Nanobody design against a Corynebacterium DUF3806 protein

The target is a DUF3806 domain-containing protein from Corynebacterium, and the sequence shown may be one domain of it.

Target sequence: MNTDNPADTQDIRPLTDEEQGWIDQNWQIASGQGMTKDTDSLTLGYQAARGKWELAPADDRPRAEHSVVGLGALIGQYICNFTDFEWGVRGEGSSAQWVLTNPDGEIIEPMQRMAELWSGSMKKTVGGYVDEVLEKYSGER

The binder is a 115-residue nanobody, numbered sequentially along its chain rather than by an antibody scheme.

Starting design: QVQLVESGGGLVQAGGSLRLSCAASGFTISVLFLYWYRQAPGKEREWVAAIIFIPGRIEYADSVKGRFTISRDNAKNTVYLQMNSLKPEDTAVYYCYVYFFEDYWGQGTQVTVSA

The site on the target is mostly helical. One stretch presents Glu18, Trp22, Asn26, Ile29 and Ala30, and another runs from Pro62 through His66 to Leu74. Strand residues Val89, Gln97 and Trp98 and a loop carrying Gly93, Ser94 and Ala96 form one flank.

All structures and binding effects described here are inferred by computation, not observed. Each variant makes one change to the template, the leading design at that point, and is compared with it. The starting design is the first template.

1. Changing glutamate 59 to arginine in CDR2 gives a poorer predicted binder. Neither side chain holds a steady contact with the target, but the nanobody shifts position. Its Phe33 moves from the target's Trp22 to His66, its Tyr37 loses a hydrogen bond to His66, and its Tyr97 leaves Pro62. The cost of reversing this charge seems to be indirect.

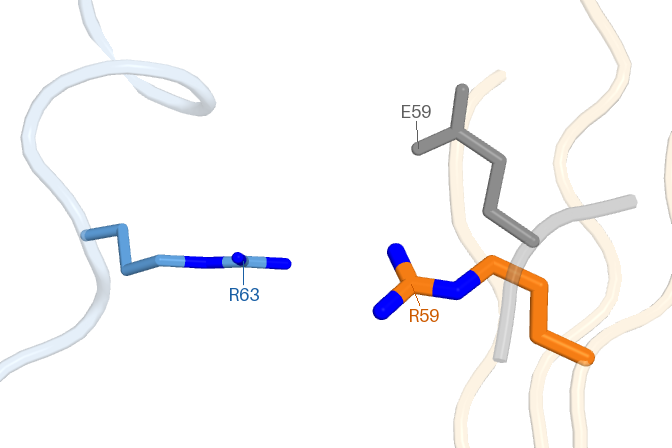
Glutamate 59 to arginine near the target's Arg63, with the old side chain in gray, the new one in orange and target residues in blue. Only one of the repeated predictions is pictured each time, with dashes for its possible hydrogen bonds; the discussion ignores those that don't recur across predictions.

2. With phenylalanine 100 changed to leucine in CDR3, the modelled interface deteriorates. The ring lies against the target's Gln25, Asn26 and Ile29, while the backbone hydrogen-bonds to Gln33. Leucine keeps only Ile29, probably because it is too small to cover this stretch of helix. New contacts from the binder's Phe53 to Val69 and Trp98 do not compensate.

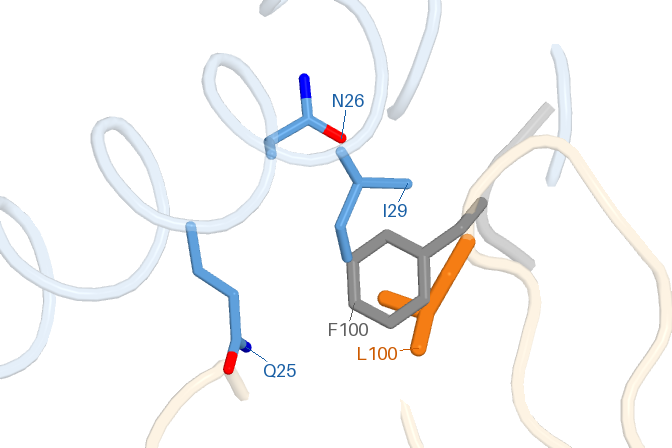
Phenylalanine 100 to leucine, with the target's Gln25, Asn26 and Ile29.

3. Arginine 57 to glycine, in CDR2, is computed to be unfavorable. Arginine rests against Ser94 in the target's loop, whereas glycine has no lasting contact. The binder's Glu59 gains a salt bridge to Arg63 and its Ile54 reaches Val69, but its Tyr37 and Tyr97 both let go of His66. The long side chain may help to seat this edge of the nanobody.

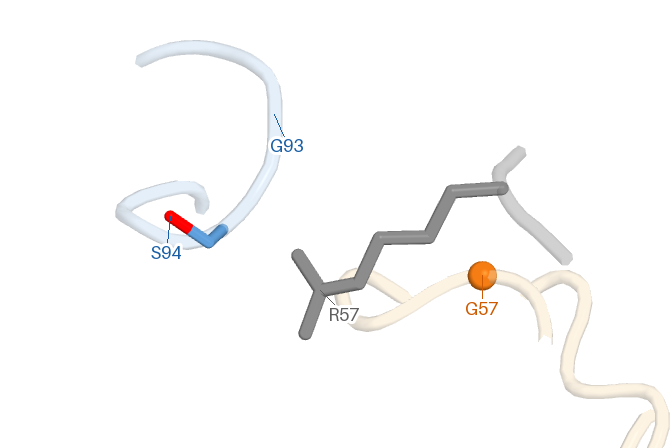
Arginine 57 to glycine, with the target's Gly93 and Ser94.

4. The variant with phenylalanine 101 changed to isoleucine, in CDR3, scores below the template. Phenylalanine sits in a largely nonpolar pocket formed by the target's Asn26, Ala30, Met35, Gly70, Leu71 and Leu74. Isoleucine retains only Met35, which suggests that a short, branched side chain cannot fill the space. Nearby, the binder's Asp103 gains a salt bridge to Arg63, without making up the loss.

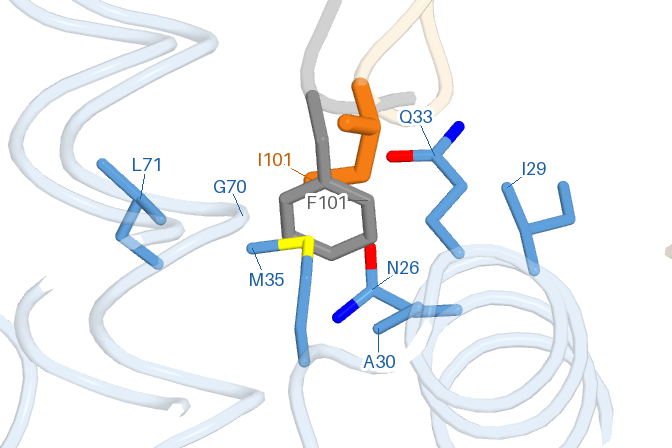
Phenylalanine 101 to isoleucine, with target residues including Asn26, Ala30, Met35 and Leu71.

5. Phenylalanine 101 to glutamine is expected to give a much weaker binder. The nanobody can no longer be placed reliably on the target, so there are no new contacts to interpret. A polar amide is plausibly a poor substitute for a ring among methionine and leucine side chains.

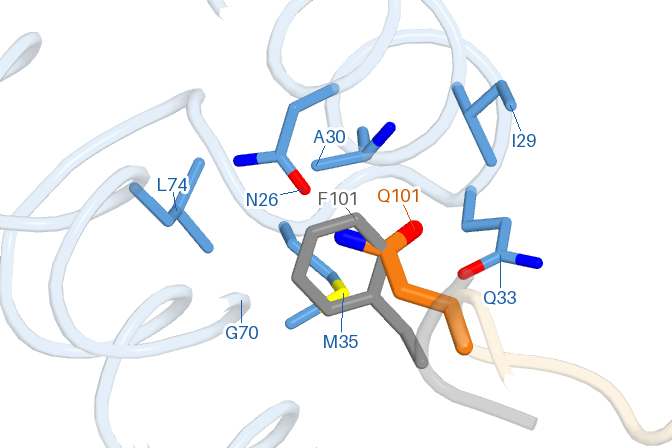
Phenylalanine 101 to glutamine, with target residues including Ala30, Met35, Gly70 and Leu74.

6. Changing tyrosine 35 to phenylalanine in CDR1 makes a poorer predicted binder. Tyrosine both leans on the target's His66 and hydrogen-bonds to it. Phenylalanine preserves the ring contact but lacks the hydroxyl, and the lost bond is a likely cause. The binder's Glu59 also comes close to the target's Glu65, another negative charge.

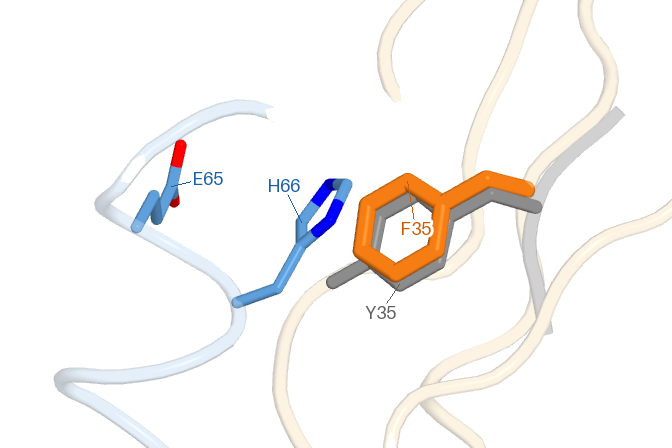
Tyrosine 35 to phenylalanine, with the target's Glu65 and His66.

7. Valine 31 to glycine, in CDR1, leaves the modelled interface about as good as before. Valine contacts the target's Glu18, Gly21 and Trp22, while glycine only grazes Glu18 and Trp22. These contacts apparently contribute little, or a more flexible backbone offsets their loss. The template keeps valine.

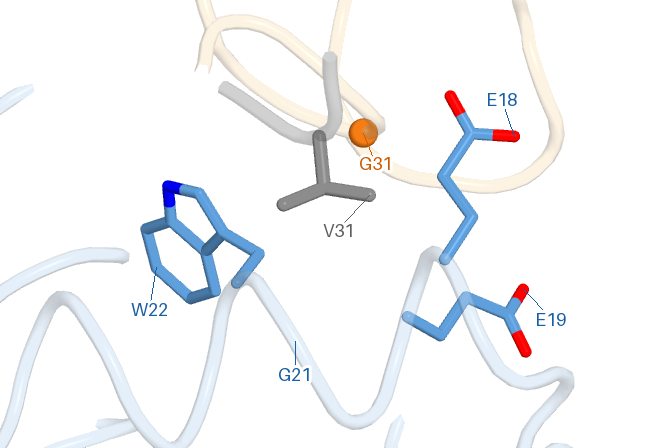
Valine 31 to glycine, with the target's Glu18, Glu19, Gly21 and Trp22.

8. Serine 30 to arginine, also in CDR1, scores below the template. Serine only brushes the target's Glu18. Arginine lies against it but forms no salt bridge, despite the complementary charge. Meanwhile the binder's Phe33 loses Trp22 and its Tyr37 loses the hydrogen bond to His66, so the extra bulk may disturb the fit.

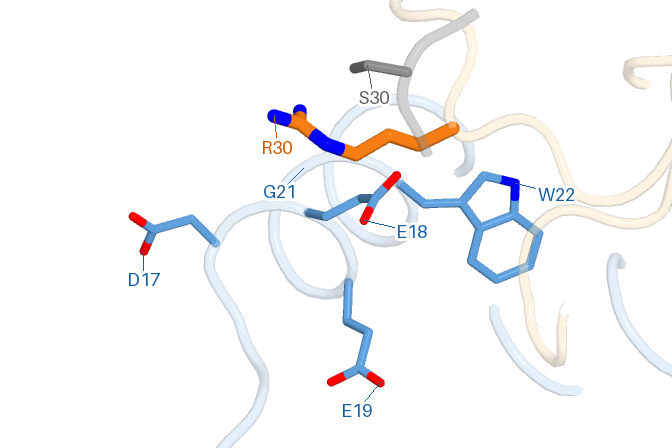
Serine 30 to arginine, with target residues including Asp17, Glu18 and Trp22.

9. Phenylalanine 101 to leucine is computed to be strongly unfavorable. The ring's contacts in the pocket around the target's Met35 give way to a complex with no dependable arrangement. Taken with isoleucine and glutamine, this suggests that hydrophobicity alone is insufficient and that the ring's size and flat shape matter.

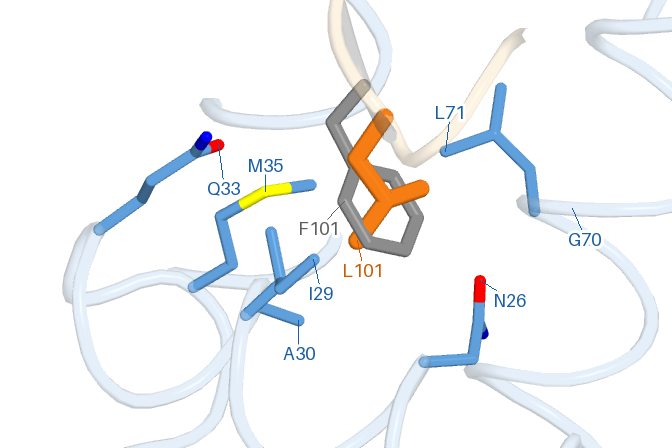
Phenylalanine 101 to leucine, with target residues including Asn26, Ala30, Met35 and Leu71.

10. When tyrosine 35 is changed to threonine, the modelled interface improves. Threonine gives up the ring contact with the target's His66 but still hydrogen-bonds to it. The binder's Phe33 leaves Trp22 and settles against Glu65 and His66. Hydrogen bonds from the binder's Thr28 to Gln25 and Tyr37 to His66 are lost, and its Glu59 approaches Glu65, so these features need not be decisive. Comparison with phenylalanine suggests that the hydroxyl is the useful part of residue 35, and a smaller side chain may leave room for Phe33. Thr35 is carried into the new template.

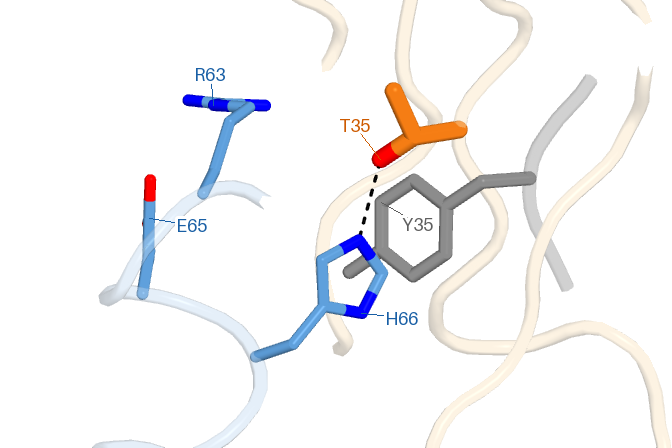
Tyrosine 35 to threonine, with the target's Arg63, Glu65 and His66.

11. On the Thr35 template, phenylalanine 101 to leucine gives a far poorer predicted binder. This time leucine can be placed in the pocket, touching the target's Ala30, Met35, Gly70 and Leu71, but it misses Asn26 and Leu74. The binder's Leu32 also loses Trp22. Partial filling of the pocket again appears inadequate.

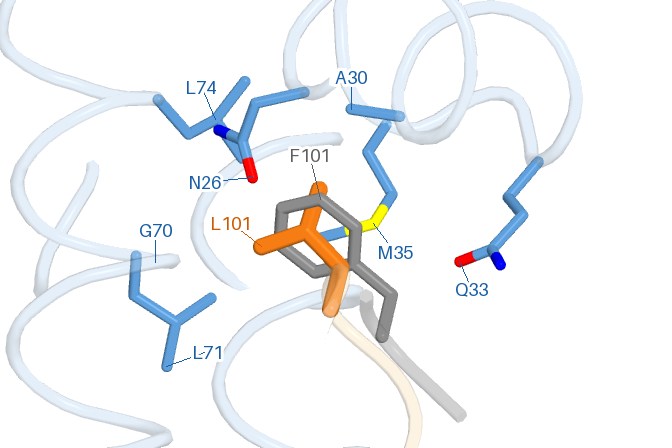
Phenylalanine 101 to leucine, with target residues including Asn26, Met35, Leu71 and Leu74.

12. Leucine 32 to glycine, in CDR1, is expected to give a much stronger binder. Leucine presses against the target's Trp22, which glycine hardly reaches. The gains appear in the binder's CDR2: Ile54 adds Val89, Pro55 meets Ser94, and Gly56 forms a backbone-to-backbone hydrogen bond with Gly93. The binder's Phe27 loosens from Gln25 and its Asn74 loses a hydrogen bond to Glu18. Removing bulk, or freeing the backbone, may let CDR2 settle onto the target's strands and loop. Gly32 joins Thr35 in the template.

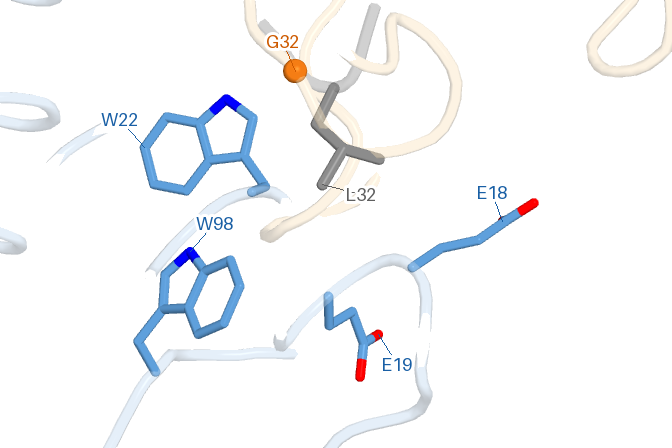
Leucine 32 to glycine, with the target's Glu18, Glu19, Trp22 and Trp98.

13. With tyrosine 99 changed to glycine in CDR3, the modelled interface deteriorates sharply. Tyrosine covers the target's His66 and Ser67, whereas glycine makes only faint contact with His66. The binder's Phe101 picks up Ile29, but this is little compensation. The change probably leaves a gap against the helix and may also loosen CDR3.

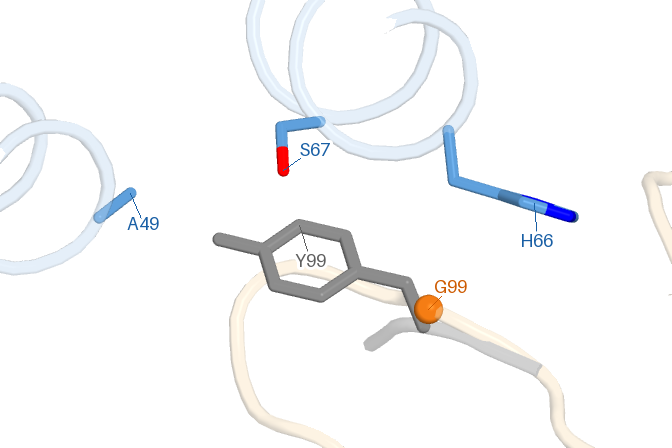
Tyrosine 99 to glycine, with the target's Ala49, His66 and Ser67.

14. Isoleucine 54 to methionine, in CDR2, is computed to be unfavorable. Isoleucine nestles among the target's Glu19, Val89, Ala96, Gln97 and Trp98, and methionine keeps all but Gln97. A compact, branched side chain may suit this patch better than a long, flexible one, though the contacts differ little.

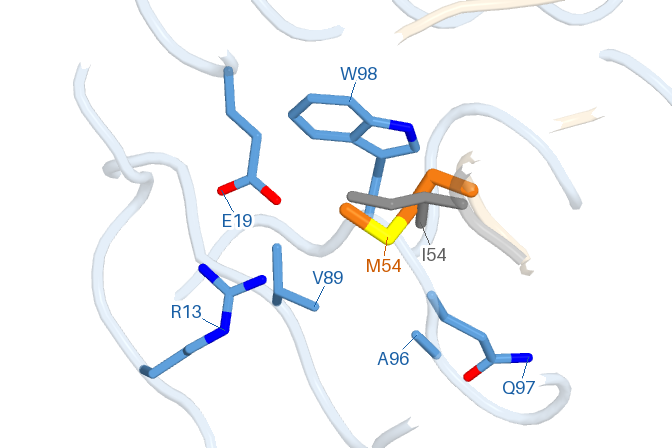
Isoleucine 54 to methionine, with target residues including Glu19, Val89, Gln97 and Trp98.

15. The variant with phenylalanine 27 changed to tyrosine, in CDR1, scores far below the template. Both rings are marginal to the interface, with phenylalanine skimming the target's Gln25 and tyrosine skimming Trp22. These contacts do not explain so large an effect. The added hydroxyl may reshape CDR1 and displace CDR2, where Ile54 loses the target's Gln97 and Gly56 loses its bond to Gly93.

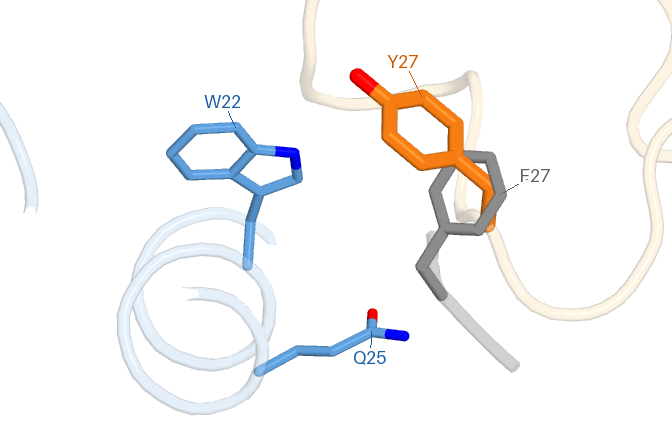
Phenylalanine 27 to tyrosine, with the target's Trp22 and Gln25.

16. Changing arginine 57 to lysine is expected to give a weaker binder. In the current template, arginine forms a salt bridge with the target's Glu65. Lysine keeps the positive charge but scarcely meets that residue. As with the earlier glycine, the likely loss is arginine's reach and broad guanidinium group.

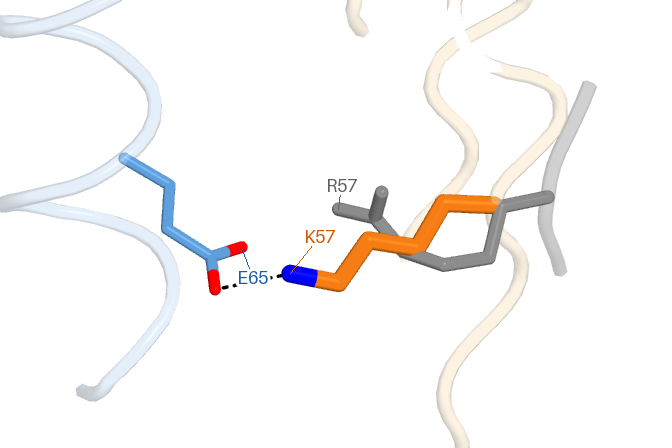
Arginine 57 to lysine, with the target's Glu65.

17. Phenylalanine 33 to serine, in CDR1, yields a poorer predicted binder. The ring spans the target's Glu65, His66 and Val69, while serine has only a glancing contact with His66. The binder's Ala50 and Phe53 gain Pro62 and Trp98 respectively, but its Ile54 leaves Val89 and the bond from Gly56 to Gly93 disappears. The ring seems both to cover the helix and to support CDR2.

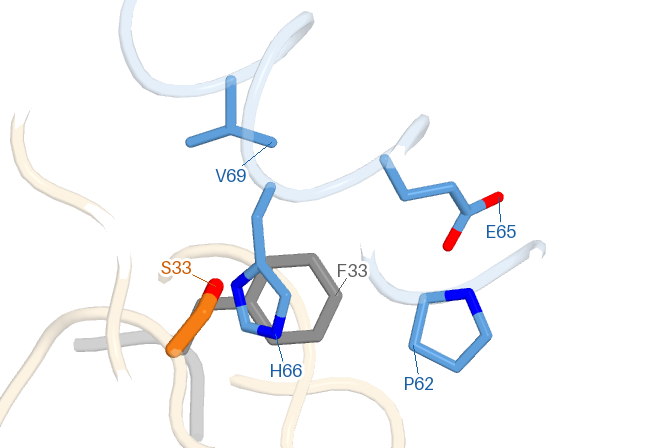
Phenylalanine 33 to serine, with the target's Pro62, Glu65, His66 and Val69.

18. Proline 55 to leucine, in CDR2, is computed to be highly unfavorable. Proline sits against the target's Ser94, whereas leucine hovers loosely by Gly93, Ser94, Ala96 and Trp98. The binder's Ile54 loses Ala96 and Gln97, and its Gly56 no longer bonds to Gly93. Proline's rigid ring probably holds the turn in a shape that positions both neighbors.

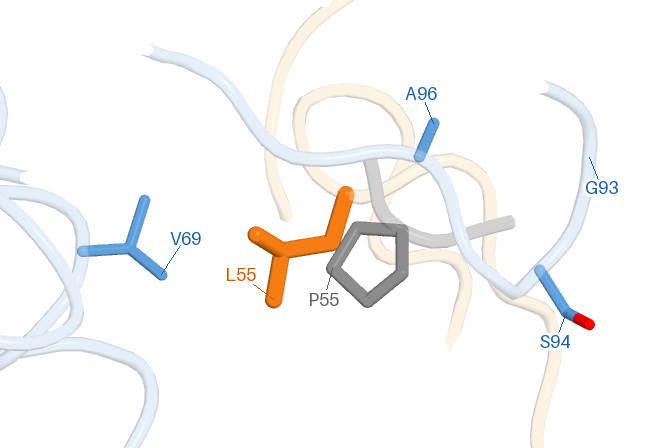
Proline 55 to leucine, with the target's Val69, Gly93, Ser94 and Ala96.

The best design overall is variant 12, which combines tyrosine 35 to threonine with leucine 32 to glycine. It is a far better predicted binder than the starting design, and its interface is modelled with confidence.

Final design: QVQLVESGGGLVQAGGSLRLSCAASGFTISVGFLTWYRQAPGKEREWVAAIIFIPGRIEYADSVKGRFTISRDNAKNTVYLQMNSLKPEDTAVYYCYVYFFEDYWGQGTQVTVSA

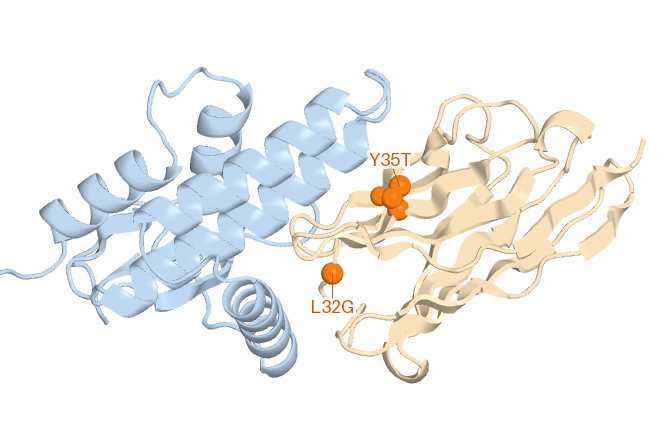
The whole final complex, with the target in pale blue, the binder in pale orange and the side chains that differ from the start as orange spheres.

For this target, the predictions favor aromatic side chains against the helices. The binder's Phe101 fills the pocket around Met35, Leu71 and Leu74, its Phe100 covers Asn26 and Ile29, and its Tyr99 and Phe33 flank His66. They also favor a small hydroxyl-bearing residue at 35 to hydrogen-bond with His66, and arginine at 57 to pair with Glu65. The binder's Glu102 and Asp103 form salt bridges with Lys52 and Arg63, though neither is varied here.

On the target's strand-and-loop flank, the preferred arrangement is a branched Ile54 and a rigid Pro55, with the Gly56 backbone bonded to Gly93. Glycine at binder position 32 appears to allow this fit. The predictions argue against smaller or polar replacements for the interface rings, above all at 99 and 101, and against removing the hydroxyl at 35. They also disfavor tyrosine at 27, leucine at 55 and, at least on the starting design, arginine at 30 or 59.